# Fitting a nanobody to a Panacea domain protein

How can one binder suit a surface that is both oily and charged? The target, an antitoxin SocA-like Panacea domain-containing protein, offers a largely helical site where aromatic and aliphatic side chains lie among lysines, asparagines and acids. Covering the nonpolar groups releases water, but polar groups covered along with them need new partners.

Target sequence: MINAVKTYSVFEVADWFLNKEAMQPKKLQKLVYYVQAWGNALLDTTIINNTNFEAWASGPISPEMRDKYFEYGSNDIELNDNLIIIENKKVSNLLNSVWVTYGDKDYIELEALSKSEYPWKQARGMLKEGERSSNVILNEDMKEFYTSIYMEG

Starting nanobody (VHH): DVQLVESGGGLVQPGGSLRLSCAASGRTSSLSFIGWFRQAPGKAREFVVAITSTGRTYDAVSLEGRFTISRDNAKNTVYLQINSLRPEDTAVYYCASEETYSGIIPVSDDFIDYWGQGTLVTVSS

Co-folded model of the target and the binder:
């Protein structure tokens, strides 16, 4: 189908945000998480095809992105001058929606927000705050929760 | 109960500039953003730029910074300055707005609540 939703690597999605602004890896992690989360809810599709988000003490984390951007620590990843074009209309709209919604928040706000939401909490289960975990945040939980927020609104 | 009226379209040469206006009226206080979409002949309508109620602006990456949006709150009018016009910018430009939603501000033509009638921009080739 010409209108079928296409899937993308976590790095393509990350680079799209880096076309917009330089930012710390921990902020980029949350933006990319919200693409997956809202993609499950609004597009009924697991948009990002090469990562599972894990319920770390610091909120949702892609291990693949952590590995790529480890060396930056708390420093900004530079603006990416290589223009990333997402040609799939539905995915492009999703990326813009996430950016408009979350792009002006700092990582502290995004971390607090994502840790207050069911998908992360569900994956944490009975773990204590601060306890290390690699438990996977389920795409089904993302779809259920973010659809419920949207439909109630 | 929101009306959007565009103006400023026309015929321009490549490399030229154009300024579009969108006058908003009615119950505009509940809008999450006002922005612009465009539709080229035979193509799907696509997002161009938006300005939110806080004044922050957003543009499609593919526009390479050639489009600048601004707002005059006193006149409830949004302006789109288009520079370095290219033939592929030929399209009907629509002013668009949507009511505030919970959790996310969807930037998709499927979620737009109010559309203007459109204004044609033609860039000769």
């Amino acid at each position: 189908m010409i209108n079928a939703v296409k899937t993308y690597s976590v790095f393509e999605v990350a680079d799209w945000f880096l076309n917009k602004e330089a930012m710390q890896p921990k902020k980029l992690q949350k933006l990319v998480y919200y693409v997956q989360a809202w993609g499950n809810a609004l597009l009924d599709t697991t948009i990002i095809n090469n990562t599972n988000f894990e319920a770390w003490a610091s909120g949702p984390i892609s291990p693949e992105m952590r590995d790529k951007y480890f060396e930056y620590g708390s420093n900004d990843i530079e603006l990416n001058d290589n223009l990333i074009i997402i040609e799939n209309k539905k995915v492009s709209n999703l990326l813009n929606s996430v950016w408009v919604t979350y792009g002006d928040k700092d990582y502290i706000e995004l971390e607090a927000l994502s840790k207050s939401e069911y998908p992360w909490k569900q994956a944490r289960g009975m773990l204590k705050e601060g306890e290390r975990s690699s438990n996977v945040i389920l795409n089904e939980d993302m779809k259920e929760f973010y659809t419920s927020i949207y439909m109630e609104g | 109960d929101v009306q959007l009226v565009e103006s400023g379209g026309g015929l321009v040469q490549p490399g030229g500039s154009l300024r579009l206006s969108c006058a908003a009226s009615g119950r505009t206080s509940s809008l999450s953003f006002i922005g612009w979409f465009r539709q080229a002949p035979g193509k799907a309508r696509e997002f161009v730029v938006a300005i939110t109620s806080t004044g922050r602006t957003y543009d499609a990456v593919s526009l390479e910074g050639r489009f600048t949006i601004s707002r005059d709150n006193a006149k409830n009018t949004v302006y789109l300055q288009i520079n370095s016009l290219r033939p592929e910018d030929t399209a009907v430009y629509y002013c668009a707005s949507e009511e505030t939603y919970s959790g996310i501000i969807p930037v998709s033509d499927d979620f737009i609540d109010y559309w203007g009638q459109g204004t044609l921009v033609t860039v000769s080739s």

Every structure and binding effect described here is computed, not measured. Numbering runs sequentially along each chain, with no antibody scheme. Each candidate carries mutations made to the template, the best design so far, and is compared with it.

## 1. S102V and V107A

What happens when CDR3 takes both S102V and V107A?

Computed binding goes down sharply, with no reliable pose. In the template, the binder's Ser102 only grazes the target, while Val107 rests on the target's Asn96, Ser97 and Val100. Trimming valine to alanine plausibly leaves a gap, though the two mutations cannot be separated.

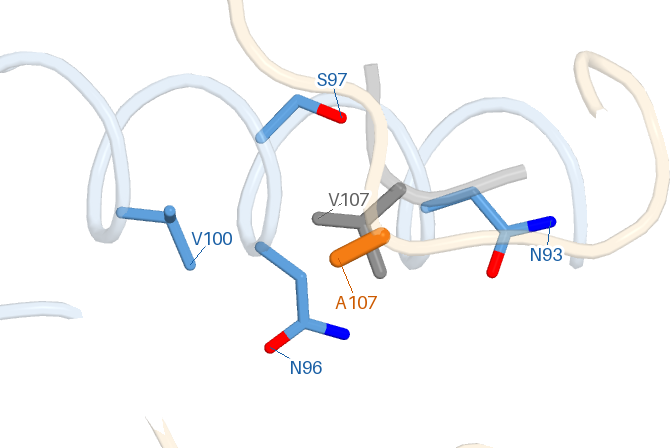
V107A is shown near the target's Asn96, Ser97 and Val100, with the old side chain gray, the new one orange and target residues blue. Each close-up shows one of several predicted models, with close polar atoms joined by dashes; only those that persist from model to model count as bonds in the text.

## 2. R56I and S102G

How does the binder respond to R56I in CDR2 with S102G in CDR3?

It ranks far worse, and its placement becomes uncertain. The template's Arg56 forms a salt bridge with the target's Glu21 and lies against Asp104. Isoleucine offers these acids no polar partner, and glycine may loosen CDR3. Either could matter.

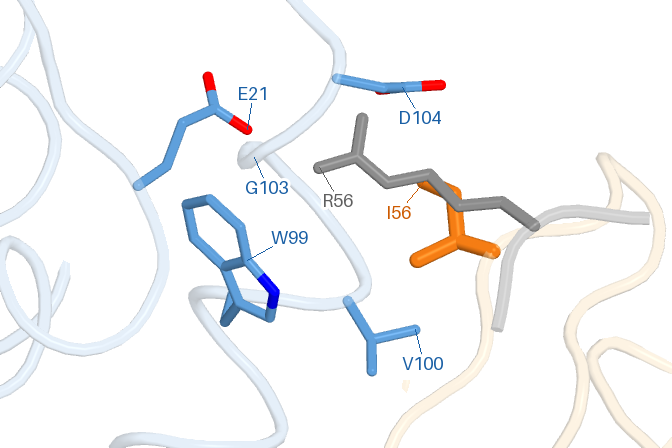
R56I is shown with the target's Glu21, Trp99 and Asp104.

## 3. I104V and D109Y

What follows from pairing I104V with D109Y in CDR3?

Predicted affinity is much lower, and no dependable complex emerges. The template's Ile104 nestles among the target's Trp38, Ser97, Thr101 and Tyr150, while Asp109 pairs with the target's Lys89. Losing a methyl group and a charge may weaken both attachments.

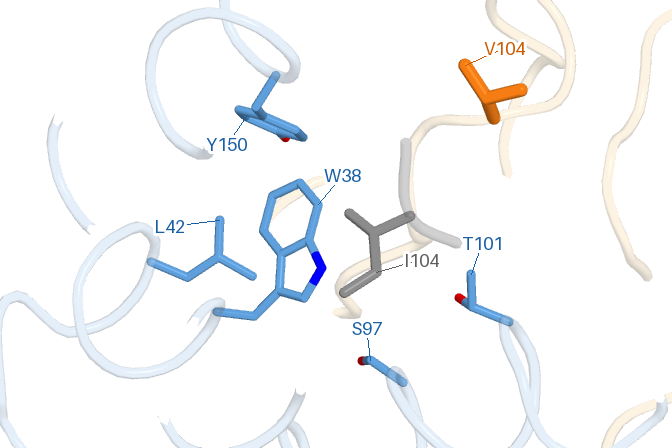
I104V, laid onto the template's pose, is shown with the target's Trp38, Ser97, Thr101 and Tyr150.

## 4. I105T

What does I105T do to CDR3's hold on the target?

The candidate comes out far behind in the prediction, without a trustworthy pose. The template's Ile105 covers the target's Val100 and hydrogen-bonds through its backbone to the target's Thr101. Threonine has the same backbone, so its smaller, more polar side chain is the likely cause.

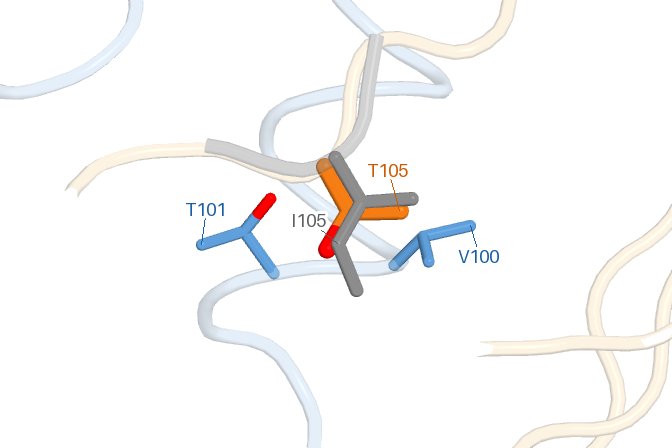
I105T is shown with the target's Val100 and Thr101.

## 5. Y58S and I112V

How do Y58S in CDR2 and I112V in CDR3 affect the ranking?

Predicted binding is greatly improved, and this becomes the template. The binder's Tyr58 lay on the target's Trp99 and Val100, hydrogen-bonding to the latter's backbone. Ser58 instead bonds to the target's Lys20 and Asn96. The binder's Thr52 now meets Val100 and its Arg56 meets Trp99, though Arg56 also nears the like-charged target Lys27.

Removing the ring may let CDR2 settle closer. Binder position 112 makes no lasting contact either way, but an indirect contribution remains possible.

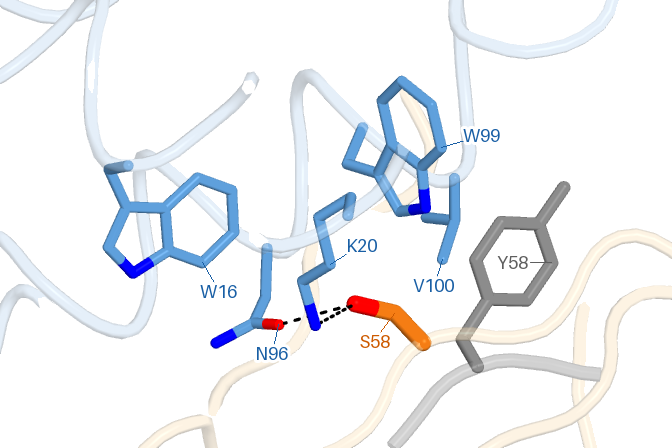
Y58S is shown with the target's Lys20, Asn96, Trp99 and Val100.

## 6. G103F and F111R

Where do G103F and F111R, both in CDR3, leave the design?

It ranks much worse. The binder's Gly103 scarcely met the target, whereas Phe103 leans on the target's Ile149. Arg111 keeps the old ring's contact with the target's Tyr150 and adds a hydrogen bond. However, the binder's Ser58, Tyr101 and Ser102 lose their links to the target's Lys20, Tyr150 and Gly153, respectively, suggesting that the new contacts disturb the wider fit.

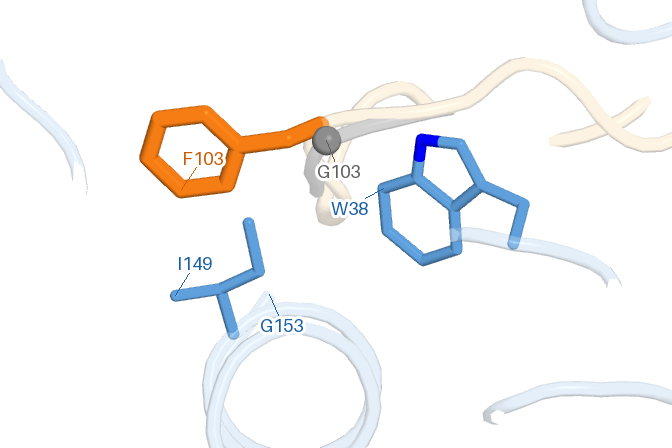
G103F is shown with the target's Trp38, Ile149 and Gly153.

## 7. S102G and I104T

What comes of combining S102G and I104T in CDR3?

Predicted binding is greatly reduced, and the pose is unresolved. The template's Ser102 touches the target's Gly153, and Ile104 lies against the target's Trp38, Ser97 and Thr101. Threonine brings less nonpolar surface to that tryptophan, but S102G also appeared in candidate 2 and may share responsibility.

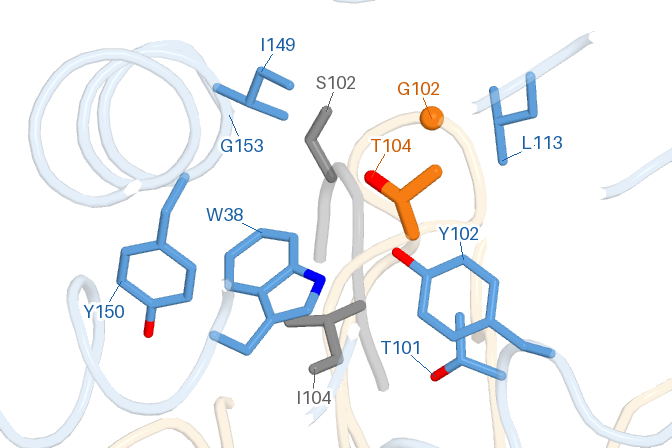
I104T and S102G are shown with the target's Trp38, Thr101, Tyr150 and Gly153.

## 8. D109E

What is the effect of lengthening a CDR3 acid through D109E?

Computed binding goes down. The binder's Asp109 forms a salt bridge with the target's Lys89, which Glu109 only brushes. The charge is identical, so the extra methylene probably misplaces the carboxylate.

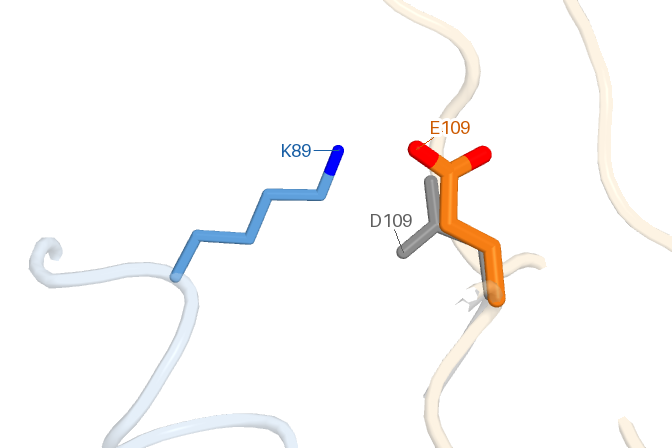
D109E is shown with the target's Lys89.

## 9. Y101T and S108D

How does CDR3 fare with Y101T and S108D?

This candidate comes out ahead in the prediction and takes over as the template. The binder's Thr101 touches the target's Tyr150, as tyrosine did. Asp108 keeps serine's hydrogen bond and packing with the target's Asn93 and adds a salt bridge to Lys90. The binder's Asp110 joins that lysine too, while Val107 leaves the target's Val100. Charge pairing is a plausible explanation, although neither mutation is tested alone.

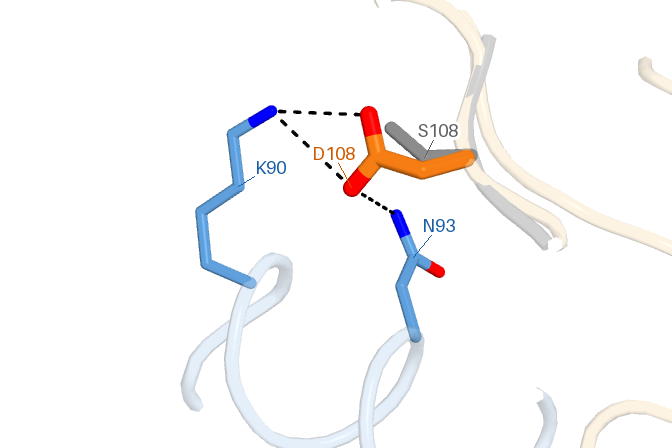
S108D is shown with the target's Lys90 and Asn93.

## 10. V107Y and F111Y

What do two CDR3 tyrosines, V107Y and F111Y, bring?

Predicted affinity is far lower, with no credible placement. The template's Val107 sits against the target's Asn96 and Ser97, where a ring may not fit. Phe111 meets the target's Tyr150, and the added hydroxyl's share of the loss is unknown.

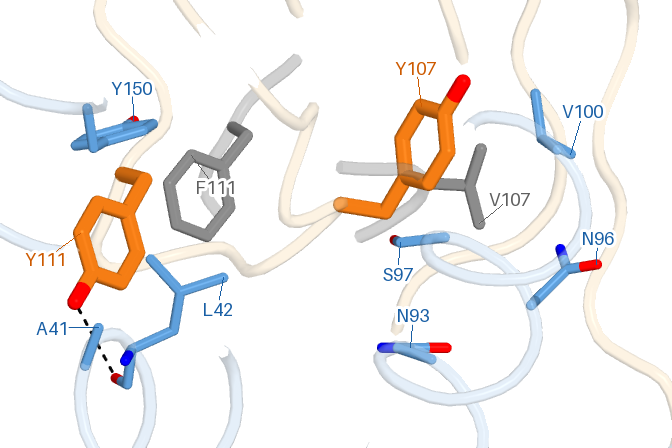
V107Y and F111Y are shown with the target's Asn96, Ser97 and Tyr150.

## 11. G103L

How does G103L, on its own in CDR3, compare with the template?

It ranks worse. The binder's Gly103 makes a backbone hydrogen bond to the target's Tyr102, which Leu103 exchanges for contact with Ile149. The binder's Ser102 replaces its Thr101 against the target's Tyr150, and Ile104 leaves the target's Thr101. As with phenylalanine, a large side chain here seems to shift the loop.

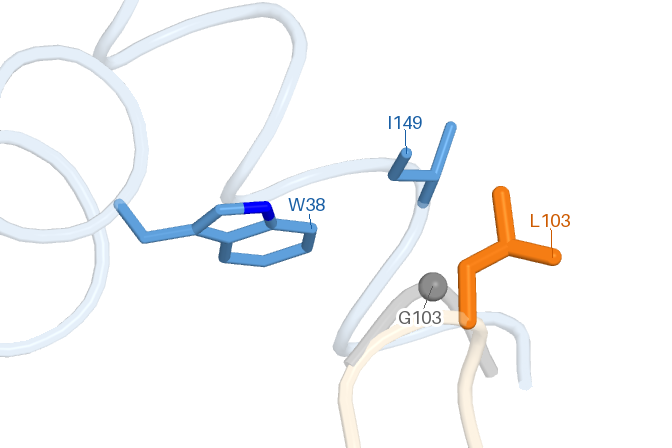
G103L is shown with the target's Trp38 and Ile149.

## 12. I104M and F111A

What results from I104M together with F111A in CDR3?

Computed binding goes down steeply. The binder's Met104 keeps isoleucine's contacts with the target's Trp38, Leu42, Ser97 and Thr101 but misses Tyr150. Ala111 also loses Tyr150, making no persistent contact, and the binder's Gly103 drops its bond to the target's Tyr102. Uncovering Tyr150 from two sides may explain the decline.

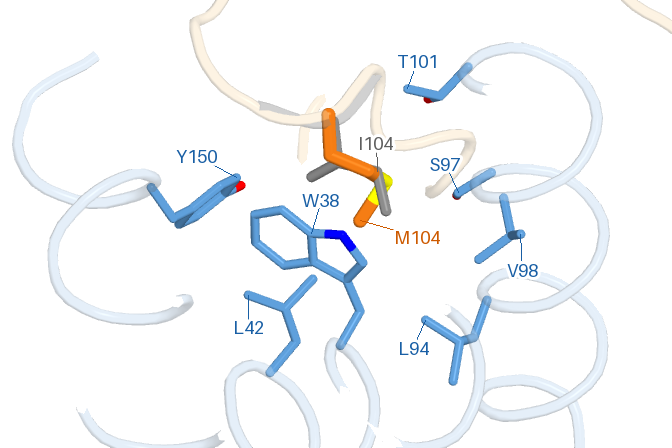
I104M is shown with the target's Trp38, Leu42, Thr101 and Tyr150.

## 13. T54S and R56Y

What difference do T54S and R56Y make in CDR2?

Predicted binding is essentially unchanged, so the template stays. Binder position 54 merely skims the target's Asp104 either way. Like arginine, Tyr56 lies along the target's Trp99, Val100, Gly103 and Asp104 and bonds to that glycine's backbone. It also hydrogen-bonds to the target's Glu21. A long side chain with a polar tip appears sufficient, even without charge.

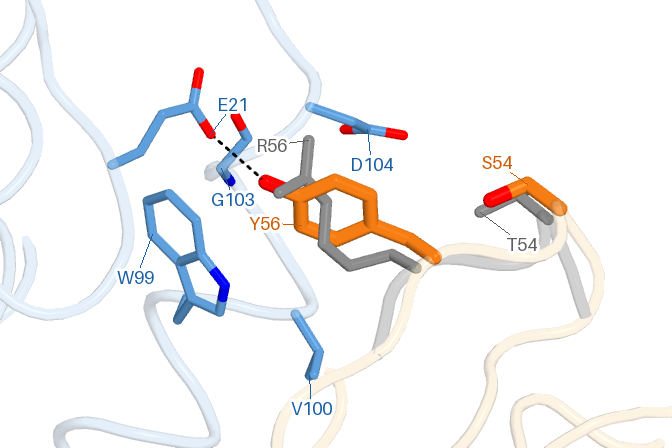
R56Y and T54S are shown with the target's Glu21, Trp99, Gly103 and Asp104.

## 14. S58H

Which way does S58H in CDR2 move the prediction?

Predicted affinity is lower. The binder's His58 trades serine's hydrogen bonds to the target's Lys20 and Asn96 for packing on Trp99 and Val100, much as tyrosine packed. The binder's Val107 regains Val100, but Thr52 loses it, and Arg56 loses both Trp99 and Val100. A ring here seems to displace its neighbours, supporting a role for serine in candidate 5.

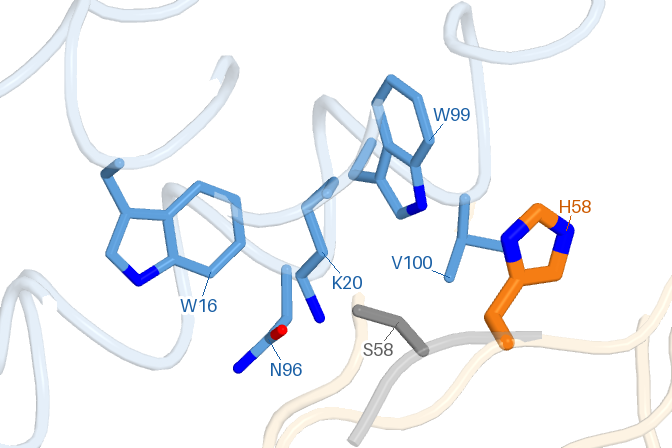
S58H is shown with the target's Lys20, Asn96, Trp99 and Val100.

## 15. D108E

How does the exchange of acids in D108E play out in CDR3?

The candidate comes out behind in the prediction. The binder's Glu108 holds the target's Asn93 but loses the bridge to Lys90. The target's Lys89 parts from the binder's Arg45 and Asp109, pairing with framework Glu46 instead. The binder's Thr57 also loses its backbone bond to the target's Trp99. The longer acid apparently upsets a network that suits aspartate.

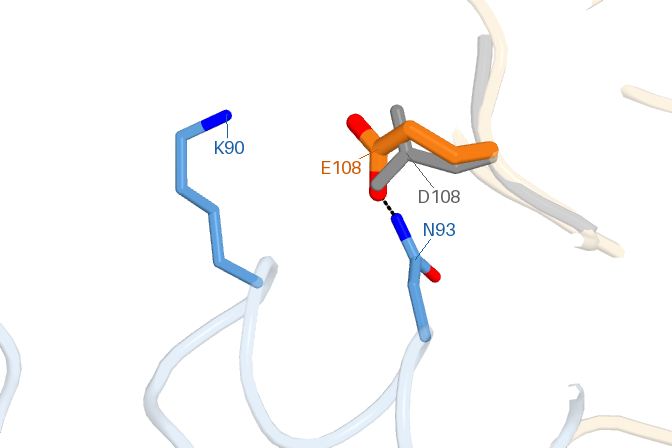
D108E is shown with the target's Lys90 and Asn93.

## 16. V107T

What happens when V107T swaps a CDR3 methyl group for a hydroxyl?

Predicted binding is sharply reduced. The binder's Thr107 gains a hydrogen bond to the backbone of the target's Asn93 and keeps its backbone bond to Ser97, but stops packing on that serine. The binder's Ile105 gains a bond to Ser97, while Arg45, Ser58 and Thr101 lose contacts. The two side chains are similar in shape, so polarity is the likely problem.

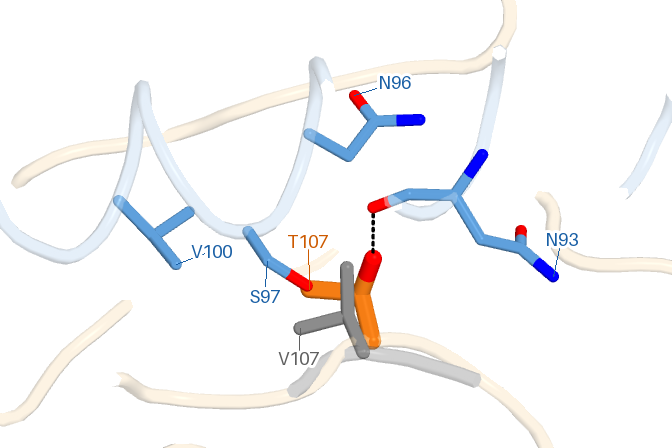
V107T is shown with the target's Asn93, Asn96 and Ser97.

## 17. P106L

What does replacing a CDR3 proline through P106L do?

Computed binding goes up, making this the template. The binder's Pro106 touched the target's Tyr150, and Leu106 reaches Leu42 as well. The binder's Ile105 gains a backbone bond to the target's Ser97, although its Thr101 and Ile104 leave Tyr150. Leucine probably covers this nonpolar patch more fully and may let the backbone adjust.

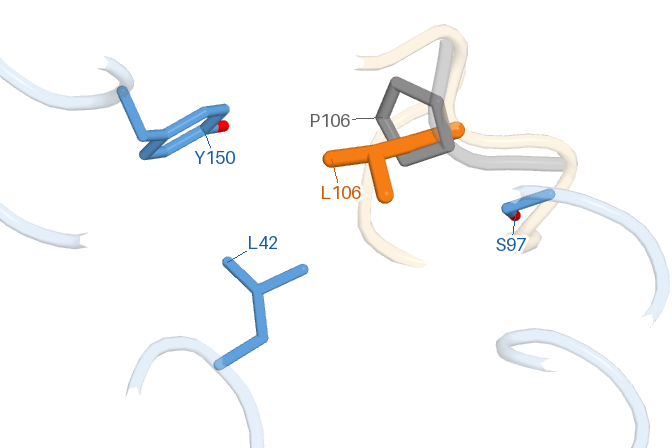
P106L is shown with the target's Leu42, Ser97 and Tyr150.

## What this target wants from a binder

The best design is candidate 17, which carries Y58S, Y101T, P106L, S108D and I112V. It ranks far better than the start, and its interface is modelled with confidence.

Final sequence: DVQLVESGGGLVQPGGSLRLSCAASGRTSSLSFIGWFRQAPGKAREFVVAITSTGRTSDAVSLEGRFTISRDNAKNTVYLQINSLRPEDTAVYYCASEETTSGIILVDDDFVDYWGQGTLVTVSS

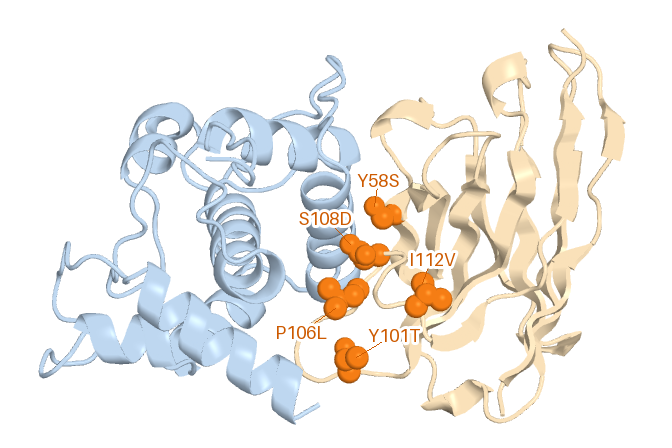
The whole final complex shows the target in pale blue, the binder in pale orange and side chains that differ from the start as orange spheres.

The predictions favor a nonpolar CDR3 core of Ile104, Ile105, Leu106 and Val107, covering the target's Trp38, Leu42, Ser97, Val100 and Tyr150. Phe111 adds to the cover on Tyr150, though positions 104 and 111 are only changed alongside other mutations. Beside this core, the preference is for short acids at binder positions 108 and 109, facing the target's Lys90 and Lys89, and for glycine at 103.

In CDR2, the predictions favor a small polar residue at 58, reaching the target's Lys20 and Asn96. Position 56 accepts arginine or tyrosine, each long enough to span the target's Trp99 and offer Glu21 a polar tip. The framework's Arg45, Phe47, Val61 and Glu64 also meet the target, but are never varied.

The changes to avoid, by these predictions, are threonine at binder positions 105 or 107, bulk at 103, a ring at 58 and glutamate at 108 or 109. A new hydrogen bond or nonpolar contact is a poor bargain when it unsettles the contacts around it.